Q: What are the two sequences?

A: The target is a macrophage migration inhibitory factor-like protein from Pentapetalae: MPCLNISTNVSLEGVDTSSILSEATSTVAKIIGKPESYVMIVLKGSVPISFGGTEQPAAYGELVSIGGLNPDVNKKLSASIATILESKLKVPKSRYFLKFYDAKASDLTS

The starting binder is an antibody Fv with a heavy and a light chain: VH: EVQLQQSGPELVKPGASVKISCKASGYTFTRFPMNWVKQSHGKNLEWIGLIRPYDDKTRYNQKFKGKATLTVDKSSRTAYMELLSLTSEDSAVYYCARNSQLLPIMAVWGAGTTVTVSS VL: DIQMTQTTSSLSASLGDRVTISCRASQDIRNYLHWYQQKPDGTVNLLIFYSDELNSGVPSRFSGSGSGTDYSLTISNLEQEDIATYFCQQWLGDSATFGGGTKLEIK

Backbone model:
């Protein structure tokens, strides 16, 4: 467990979403220090988003992890995911941010 | 209740092979990786590797590549470890241990299987 | 490989004592450090995960601490059932490594 949940107003029609999911999975696993088999990526496109009064391309993400988060890790995660979204979905880095949640095992159940 | 029932003790000759089992109950077998751990001289624990029952994907400690082979039988909810070309250094207690669902930690352990290699 | 060192191989203490077992990693393992208890009959139980998280059902007299390369397991108010060998184990990334174990005896 970590889980990265991304919402964007960019359409995923015609997008190679498997490539985004795979690259995000590898990136999250390497930076957090956990096996890829424990990483979940959720990507939602065509979500209405307004940021700074405009509906230009934007994204919002949330990352939940049972441990493995700190300020340095969070900076690396945010920067790496921003690069993926910019290159794959053309979301400007200035119109994306990521919220981090450090969960306890007792807060998550299966 | 979650249980891992391991096969009984094995006495084998050098150069032979052995296959030991770990039968799981009380949970959805395909959802959890199964680890194998070697304990030498009642002391040292060494991780051998793991197998994911869902798709048979394995990961081995490099030290045990070519020595150990991990497999599963989903229909019987049983994990297997085969040890090849046995030497006295393979005499040990071998544990199966199941990961937790959300973390790579060995949350449930079997009772161990003693393998004795004697000439 | 990340090496895990438990320099104390055996430890003797009295009932009711507070004992601390140390574990050192050869590199920063970022709190991916777990503690296991092996009873004399060979039974193995997970005690502590992620350095300081208590596994369900484990008595609160067990606690873990540490970061970076240095980690500790503390047992307060030692009880007879705590006779066991205690192993630390790291799982940073894709592989696991155990410490050599610390055998705890009650005098």
């Amino acid at each position: 467990m970590p889980c990265l949940n991304i919402s964007t107003n960019v359409s995923l029609e015609g997008v190679d979403t498997s490539s985004i999911l795979s690259e995000a999975t590898s990136t999250v696993a390497k930076i957090i220090g956990k096996p890829e088999s424990y990483v979940m990526i959720v990507l939602k496109g065509s979500v209405p988003i307004s940021f700074g009064g405009t509906e230009q391309p934007a994204a919002y993400g949330e990352l939940v992890s049972i441990g493995g988060l700190n300020p340095d890790v969070n900076k690396k995660l945010s920067a790496s995911i921003a690069t993926i979204l910019e290159s794959k979905l053309k979301v400007p880095k200035s119109r994306y941010f990521l919220k981090f949640y450090d969960a306890k095992a007792s807060d998550l159940t299966s | 209740e979650v249980q891992l029932q391991q096969s009984g003790p094995e006495l084998v000759k050098p150069g032979a092979s052995v296959k030991i089992s770990c039968k799981a109950s009380g949970y959805t077998f395909t959802r959890f990786p199964m680890n194998w751990v070697k304990q030498s001289h009642g002391k040292n624990l060494e991780w051998i590797g793991l197998i994911r029952p869902y798709d048979d994907k394995t990961r081995y400690n490099q030290k045990f590549k070519g020595k150990a082979t991990l497999t599963v039988d989903k229909s019987s909810r049983t994990a297997y470890m085969e040890l090849l070309s046995l030497t006295s250094e393979d005499s040990a207690v071998y544990y199966c241990a199941r990961n937790s669902q959300l973390l790579p930690i060995m949350a449930v352990w079997g009772a161990g299987t003693t393998v004795t290699v004697s000439s | 490989d990340i090496q895990m060192t438990q320099t104390t191989s055996s430890l003797s203490a009295s009932l009711g004592d507070r004992v601390t077992i140390s574990c050192r990693a050869s590199q920063d393992i970022r709190n991916y450090l777990h503690w296991y208890q092996q009873k004399p009959d060979g039974t193995v139980n997970l005690l502590i995960f992620y350095s300081d998280e208590l596994n369900s059902g484990v008595p609160s007299r067990f606690s873990g601490s540490g970061s970076g390369t240095d980690y500790s397991l503390t047992i307060s108010n030692l009880e007879q059932e705590d006779i066991a060998t205690y192993f630390c184990q790291q799982w940073l990334g894709d592989s696991a490594t155990f410490g050599g174990g610390t055998k705890l005896e009650i005098k």

Q: Where do they meet?

A: The site includes target Met1, the stretch from Ile31 to Tyr38, the Ile66 to Gly68 loop and the tail ending at Ser110. Heavy CDR-H3 reaches Met1, Tyr38, Ile66 and the tail, while the light loops lie along Ile31 to Lys34 and beside Gly67 and Gly68. Numbering runs sequentially along each chain. All structures and effects here come from comparing computed models, and none is measured.

Q: What happens with heavy S100G, Q101S and L103F plus light W91Y?

A: This design is a better predicted binder and becomes the running best. In CDR-H3, Gly100 keeps the backbone hydrogen bond to target Tyr38, and Ser101 bonds to target Ser110 as glutamine did. Phe103 loses leucine's backbone bond to Tyr38 but rests against target Lys34 as well as Ile66. Light Tyr91, like the tryptophan, only grazes the target. Heavy Leu102 gains contact with Ser110, and light Leu92 with target Gly33. Broader packing may explain the gain, though no single substitution can be credited.

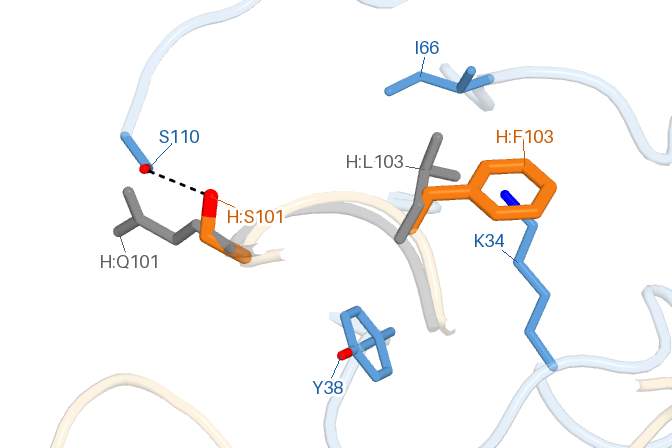
Heavy L103F and Q101S near target Lys34, Tyr38, Ile66 and Ser110, with old side chains gray, new ones orange and target residues blue. Throughout, dashed lines are the polar contacts of just the one model drawn; the description keeps to bonds found in a majority of the models.

Q: How about heavy G100S, S101F and F103V with light L92Y?

A: Predicted affinity is much lower, and the model cannot place the antibody reliably. Phe101 lacks the hydroxyl that suits target Ser110, and Val103 has less reach than the ring spanning target Lys34 and Ile66. Light Tyr92 also adds bulk beside target Gly33. Any of these could contribute, while serine at heavy 100 was already accommodated at the start.

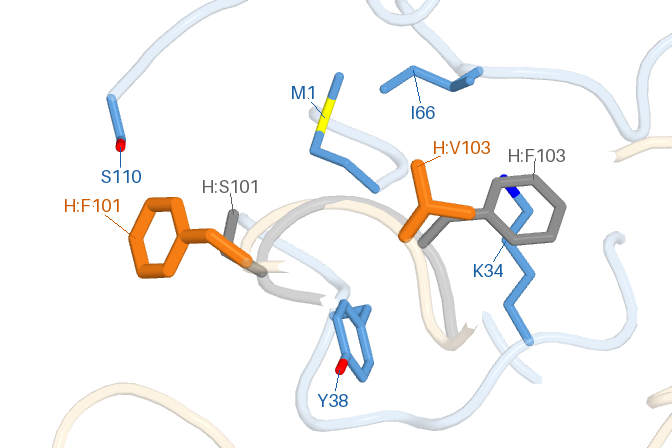
Heavy F103V and S101F with target Lys34, Tyr38, Ile66 and Ser110.

Q: What do light Y32K and Y50F do?

A: The modelled interaction gets far weaker, with no dependable pose. In the running best, Tyr32 of CDR-L1 lies against target Ile32, Gly33 and Lys34 and hydrogen-bonds to the Ile32 backbone. Tyr50 of CDR-L2 covers target Gly67 and bonds to the Gly68 backbone. Lysine removes one ring and phenylalanine drops the other's hydroxyl, so both contacts are probably disturbed.

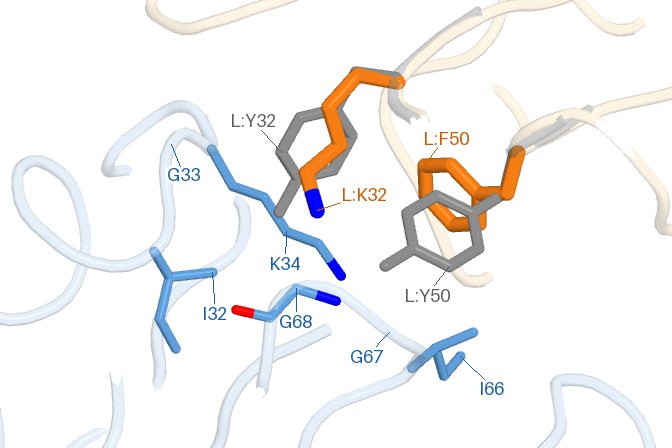
Light Y32K and Y50F laid onto the earlier pose, near target Ile32 to Lys34 and Ile66 to Gly68.

Q: And heavy R52Y and P104G together with light R30K and Y32R?

A: That is a much poorer predicted binder, whose position on the target is uncertain. Heavy Arg52 leaned on target Ser37, and heavy Pro104 nestled against Lys34, Pro35 and Tyr38. Glycine gives up proline's surface and stiffness. Light Lys30 keeps its charge but has fewer ways than arginine to bond to the backbone of target Ile31 and Ile32, and light Tyr32 is lost too. These effects cannot be separated.

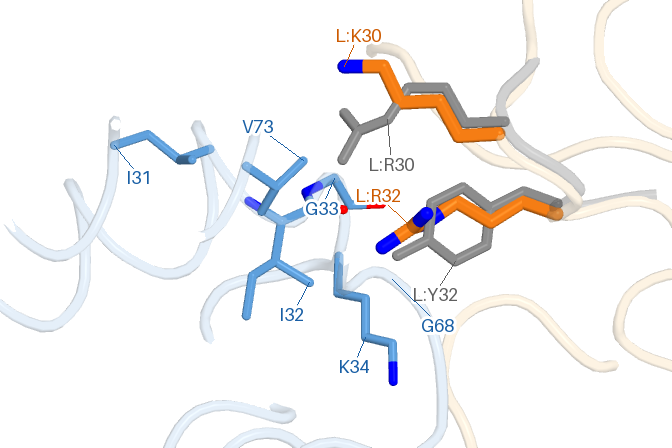
Light Y32R and R30K laid onto the earlier pose, beside target Ile31 to Lys34.

Q: What about heavy S101G?

A: Predicted affinity is far lower, and no convincing complex emerges. Ser101 hydrogen-bonded to target Ser110, as glutamine did before it. Glycine has no side chain to offer and may also loosen the loop by sitting next to heavy Gly100. As a lone substitution, it shows that the prediction is sensitive to this position.

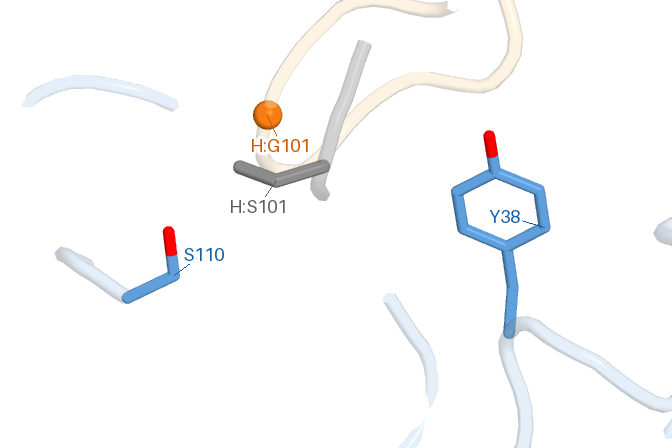
Heavy S101G laid onto the earlier pose, with target Tyr38 and Ser110.

Q: How does light Y32V fare?

A: It makes the modelled interaction much weaker and leaves the docking unresolved. Valine is hydrophobic, but short and without a hydroxyl. It probably can neither cover target Ile32 to Lys34 nor replace tyrosine's bond to the backbone there.

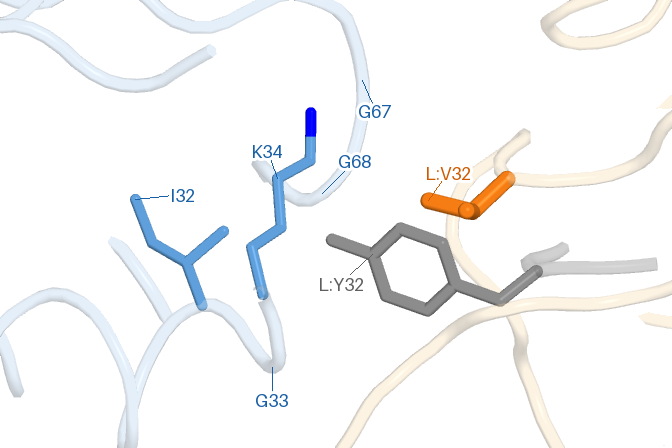
Light Y32V next to target Ile32, Gly33 and Lys34.

Q: What comes of light Y50L and L92N?

A: The design is a far poorer predicted binder, with no trustworthy placement. Leu50 lacks the flat face that lay over target Gly67 and the hydroxyl suited to the Gly68 backbone. In CDR-L3, Asn92 puts a polar group where leucine touched target Gly33. Glycines leave the backbone exposed, so close cover may matter at both spots.

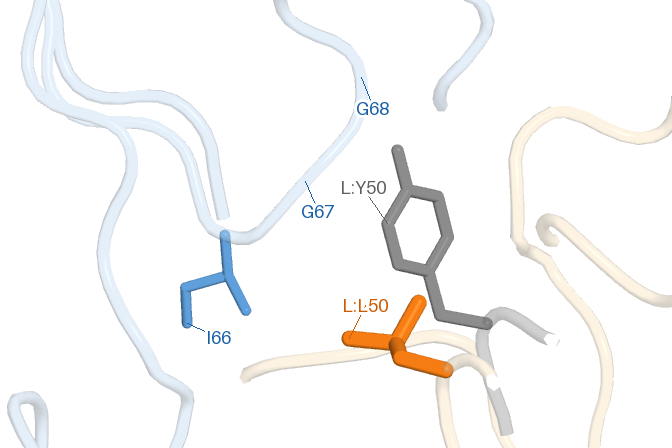
Light Y50L beside target Ile66, Gly67 and Gly68.

Q: And heavy P33L with N99S?

A: Predicted affinity is much lower, and the binding mode is unclear. Asn99, at the base of CDR-H3, hydrogen-bonded to target Tyr38, and serine may be too short to do so. Pro33 of CDR-H1 only brushed Tyr38, but leucine there could crowd it or reshape the loop.

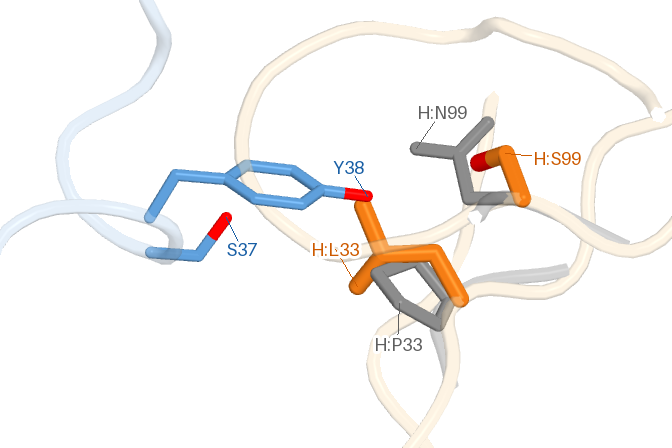
Heavy N99S and P33L laid onto the earlier pose, near target Ser37 and Tyr38.

Q: What does light D94N do?

A: Predicted affinity is essentially unchanged, so the running best stands. Asp94 in CDR-L3 rests against target Pro35, and asparagine makes only glancing contact. The two are similar in size, and the negative charge appears to matter little here.

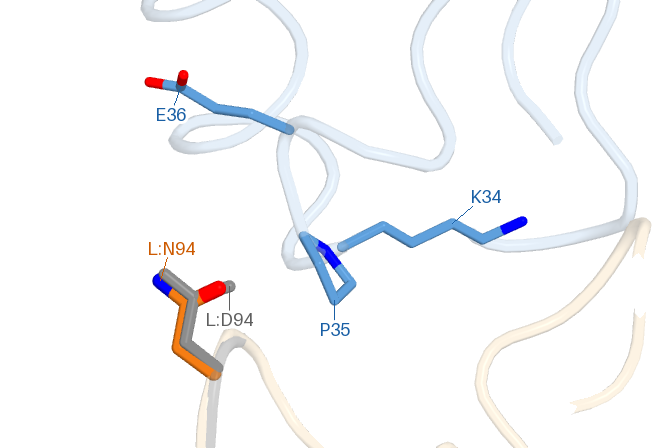
Light D94N with target Lys34, Pro35 and Glu36.

Q: How about light Y32R by itself?

A: The modelled interaction gets much weaker, without a reliable pose. Arginine is long and can donate hydrogen bonds, but it is flexible and brings positive charge near target Lys34. Taken with the valine result, this suggests that target Ile32 to Lys34 favors tyrosine's combination of ring and hydroxyl.

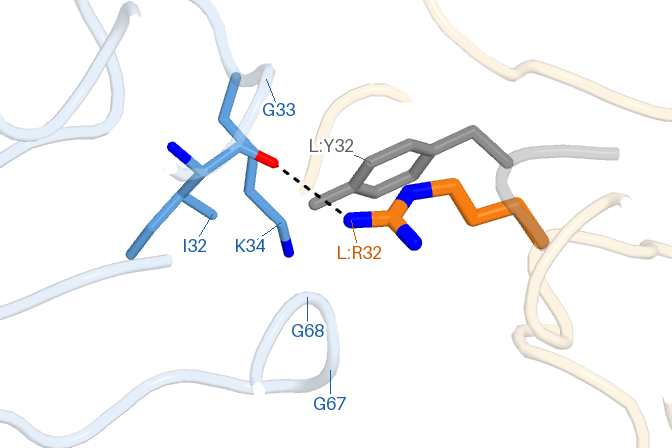
Light Y32R next to target Ile32, Gly33 and Lys34.

Q: What happens with light Y50Q and G93Q?

A: They give a far poorer predicted binder that the model cannot seat with confidence. Gln50 can form hydrogen bonds but has no ring to lay over target Gly67. Gly93 bonded backbone to backbone with target Gly33, a close approach that a side chain might obstruct. Either substitution could be responsible.

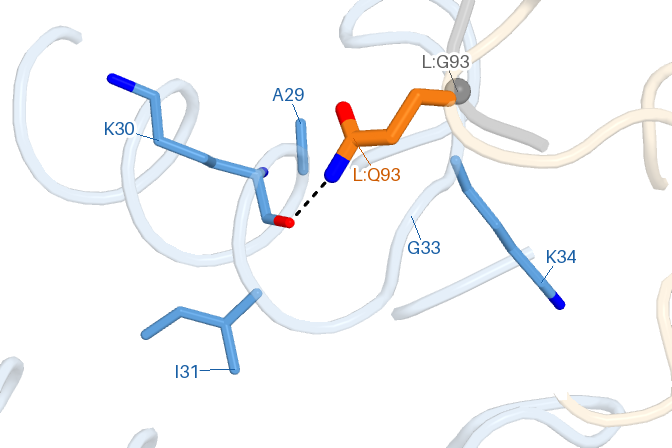
Light G93Q near target Lys30, Ile31, Gly33 and Lys34.

Q: And heavy F103I and P104G with light F49I and D94N?

A: Predicted affinity is far lower, and the arrangement of the complex is in doubt. Heavy Phe103 and Pro104 together covered target Lys34, Pro35, Tyr38 and Ile66, and both replacements offer less surface. Light Phe49, a framework residue, touched target Ala105. D94N was neutral alone, so suspicion falls on the other three.

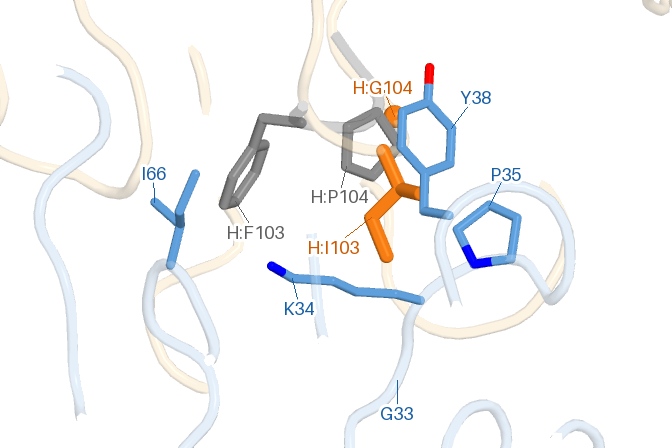
Heavy F103I and P104G laid onto the earlier pose, with target Lys34, Pro35, Tyr38 and Ile66.

Q: What about heavy M106F?

A: The modelled interaction gets stronger, and this becomes the running best. Neither methionine nor phenylalanine at this CDR-H3 position makes lasting contact with the target. However, heavy Phe103 gains a backbone hydrogen bond to target Tyr38. The effect seems indirect, perhaps because the stiffer side chain supports the loop from behind.

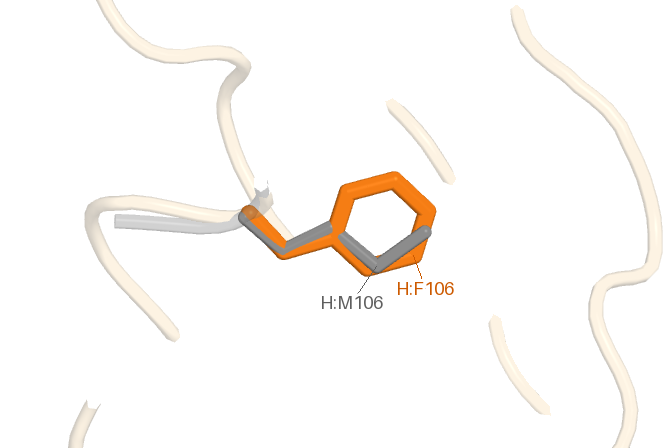
Heavy M106F, with no target residue near enough to be drawn.

Q: How do heavy N99E and light A96I fare?

A: Predicted affinity is higher again, and both are carried into the running best. Glu99 hydrogen-bonds to target Tyr38 as asparagine did, and a carboxylate is a good acceptor for a tyrosine hydroxyl. Ile96, like alanine, has no consistent target contact, though it may fill space under the loops. Light Tyr91 now settles against target Pro35. The share due to each substitution is unknown.

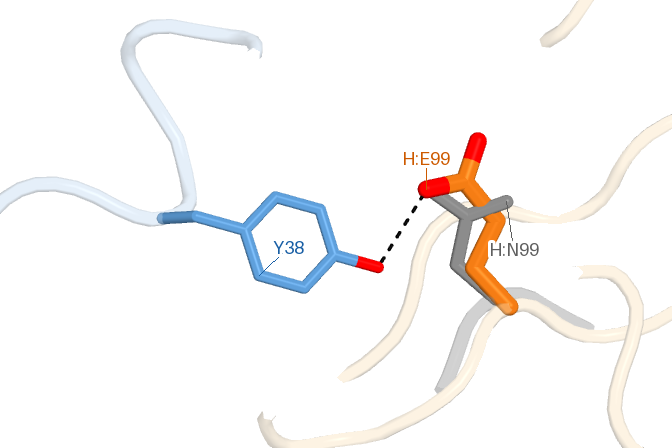
Heavy N99E with target Tyr38.

Q: What do heavy F103V and light Y91L do?

A: This is a much poorer predicted binder. Val103 still touches target Ile66 but loses Lys34 and the backbone bond to Tyr38, while Leu91 only skims target Gly33 and Pro35. The neighbors shift too. Heavy Pro104 loses Lys34, light Tyr32 picks up target Gly68, and light Tyr50 leaves Gly67 and Gly68 to touch Ile66 and bond to Lys34. Those new contacts do not compensate, which suggests that one or both rings help hold the surrounding interface in place.

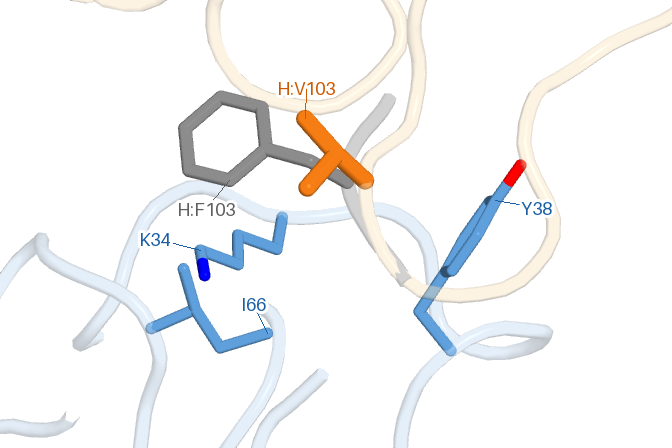
Heavy F103V with target Lys34, Tyr38 and Ile66.

Q: And heavy E99V and I105L with light Y32S and D94L?

A: The modelled interaction is far weaker, and no credible pose is found. Val99 has no polar group for target Tyr38, and Ser32 keeps a hydroxyl without tyrosine's reach or ring. Heavy Ile105 and light Asp94 had only marginal contact with target Tyr38 and Pro35, respectively, so the other two substitutions are likelier causes.

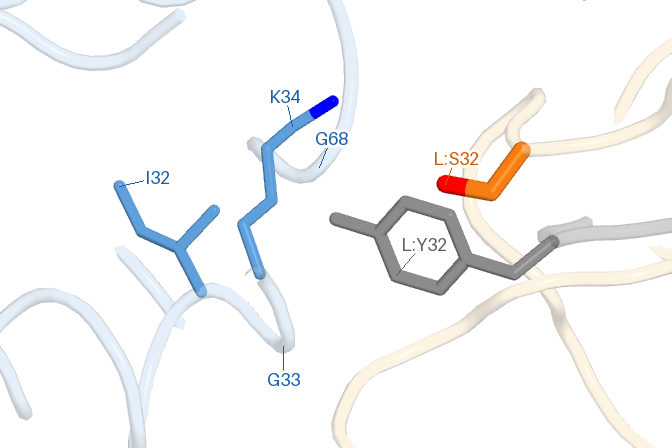
Light Y32S next to target Ile32, Gly33 and Lys34.

Q: What about heavy E99F with light R30E?

A: Predicted affinity is much lower, with the placement again uncertain. The Phe99 side chain cannot hydrogen-bond to target Tyr38. Light Arg30 bonded to the backbone of target Ile31 and Ile32 at the end of a helix, where exposed carbonyls generally suit a positive donor and disfavor glutamate. Both losses are plausible contributors.

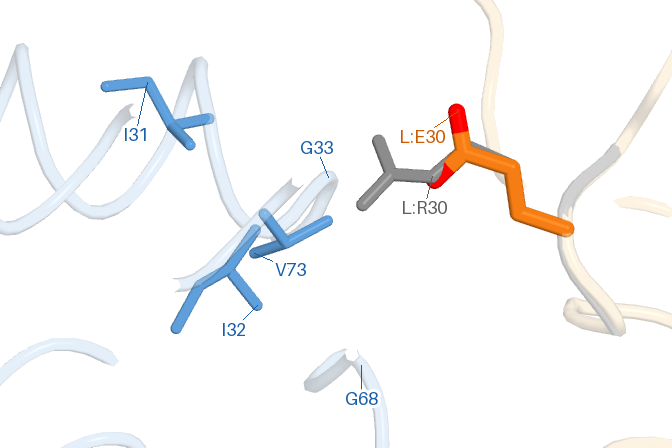
Light R30E laid onto the earlier pose, near target Ile31, Ile32 and Gly33.

Q: Which design is best overall?

A: The one carrying heavy N99E, S100G, Q101S, L103F and M106F with light W91Y and A96I. It is a far better predicted binder than the start, and its interface is modelled with confidence: VH: EVQLQQSGPELVKPGASVKISCKASGYTFTRFPMNWVKQSHGKNLEWIGLIRPYDDKTRYNQKFKGKATLTVDKSSRTAYMELLSLTSEDSAVYYCAREGSLFPIFAVWGAGTTVTVSS VL: DIQMTQTTSSLSASLGDRVTISCRASQDIRNYLHWYQQKPDGTVNLLIFYSDELNSGVPSRFSGSGSGTDYSLTISNLEQEDIATYFCQQYLGDSITFGGGTKLEIK

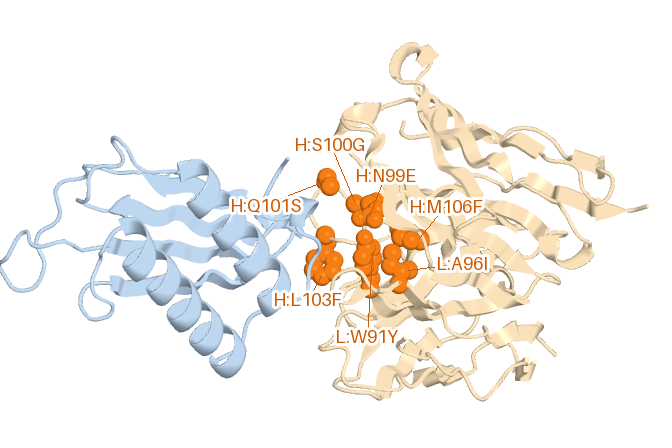
The whole final complex, with the target pale blue, the binder pale orange and side chains that differ from the start as orange spheres.

Q: What does this target want from a binder?

A: The predictions favor a well-supported CDR-H3 with a polar partner for target Tyr38 at heavy 99, glutamate in the best design, and a hydrogen-bonding side chain for target Ser110 at heavy 101. Heavy Leu102, never varied, covers target Met1, Ile66, Leu108 and Ser110. Heavy Phe103 and Pro104 supply rigid hydrophobic surface against Lys34, Pro35, Tyr38 and Ile66. Behind them, phenylalanine at heavy 106 is favored without steadily touching the target.

On the light chain, the predictions favor residues that fit exposed target backbone: Arg30 at Ile31 and Ile32, Tyr32 along Ile32 to Lys34, Tyr50 at Gly67 and Gly68, and Leu92 and Gly93 at Gly33. Light Tyr91 adds contact with target Pro35, while light 94 accepts aspartate or asparagine.

The clearest things to avoid are replacing light Tyr32 and putting glycine at heavy 101, since each lowers predicted affinity on its own. Combined substitutions also argue, less directly, against nonpolar residues at heavy 99, valine or isoleucine at heavy 103, glycine at heavy 104, and giving up light Arg30 or Tyr50.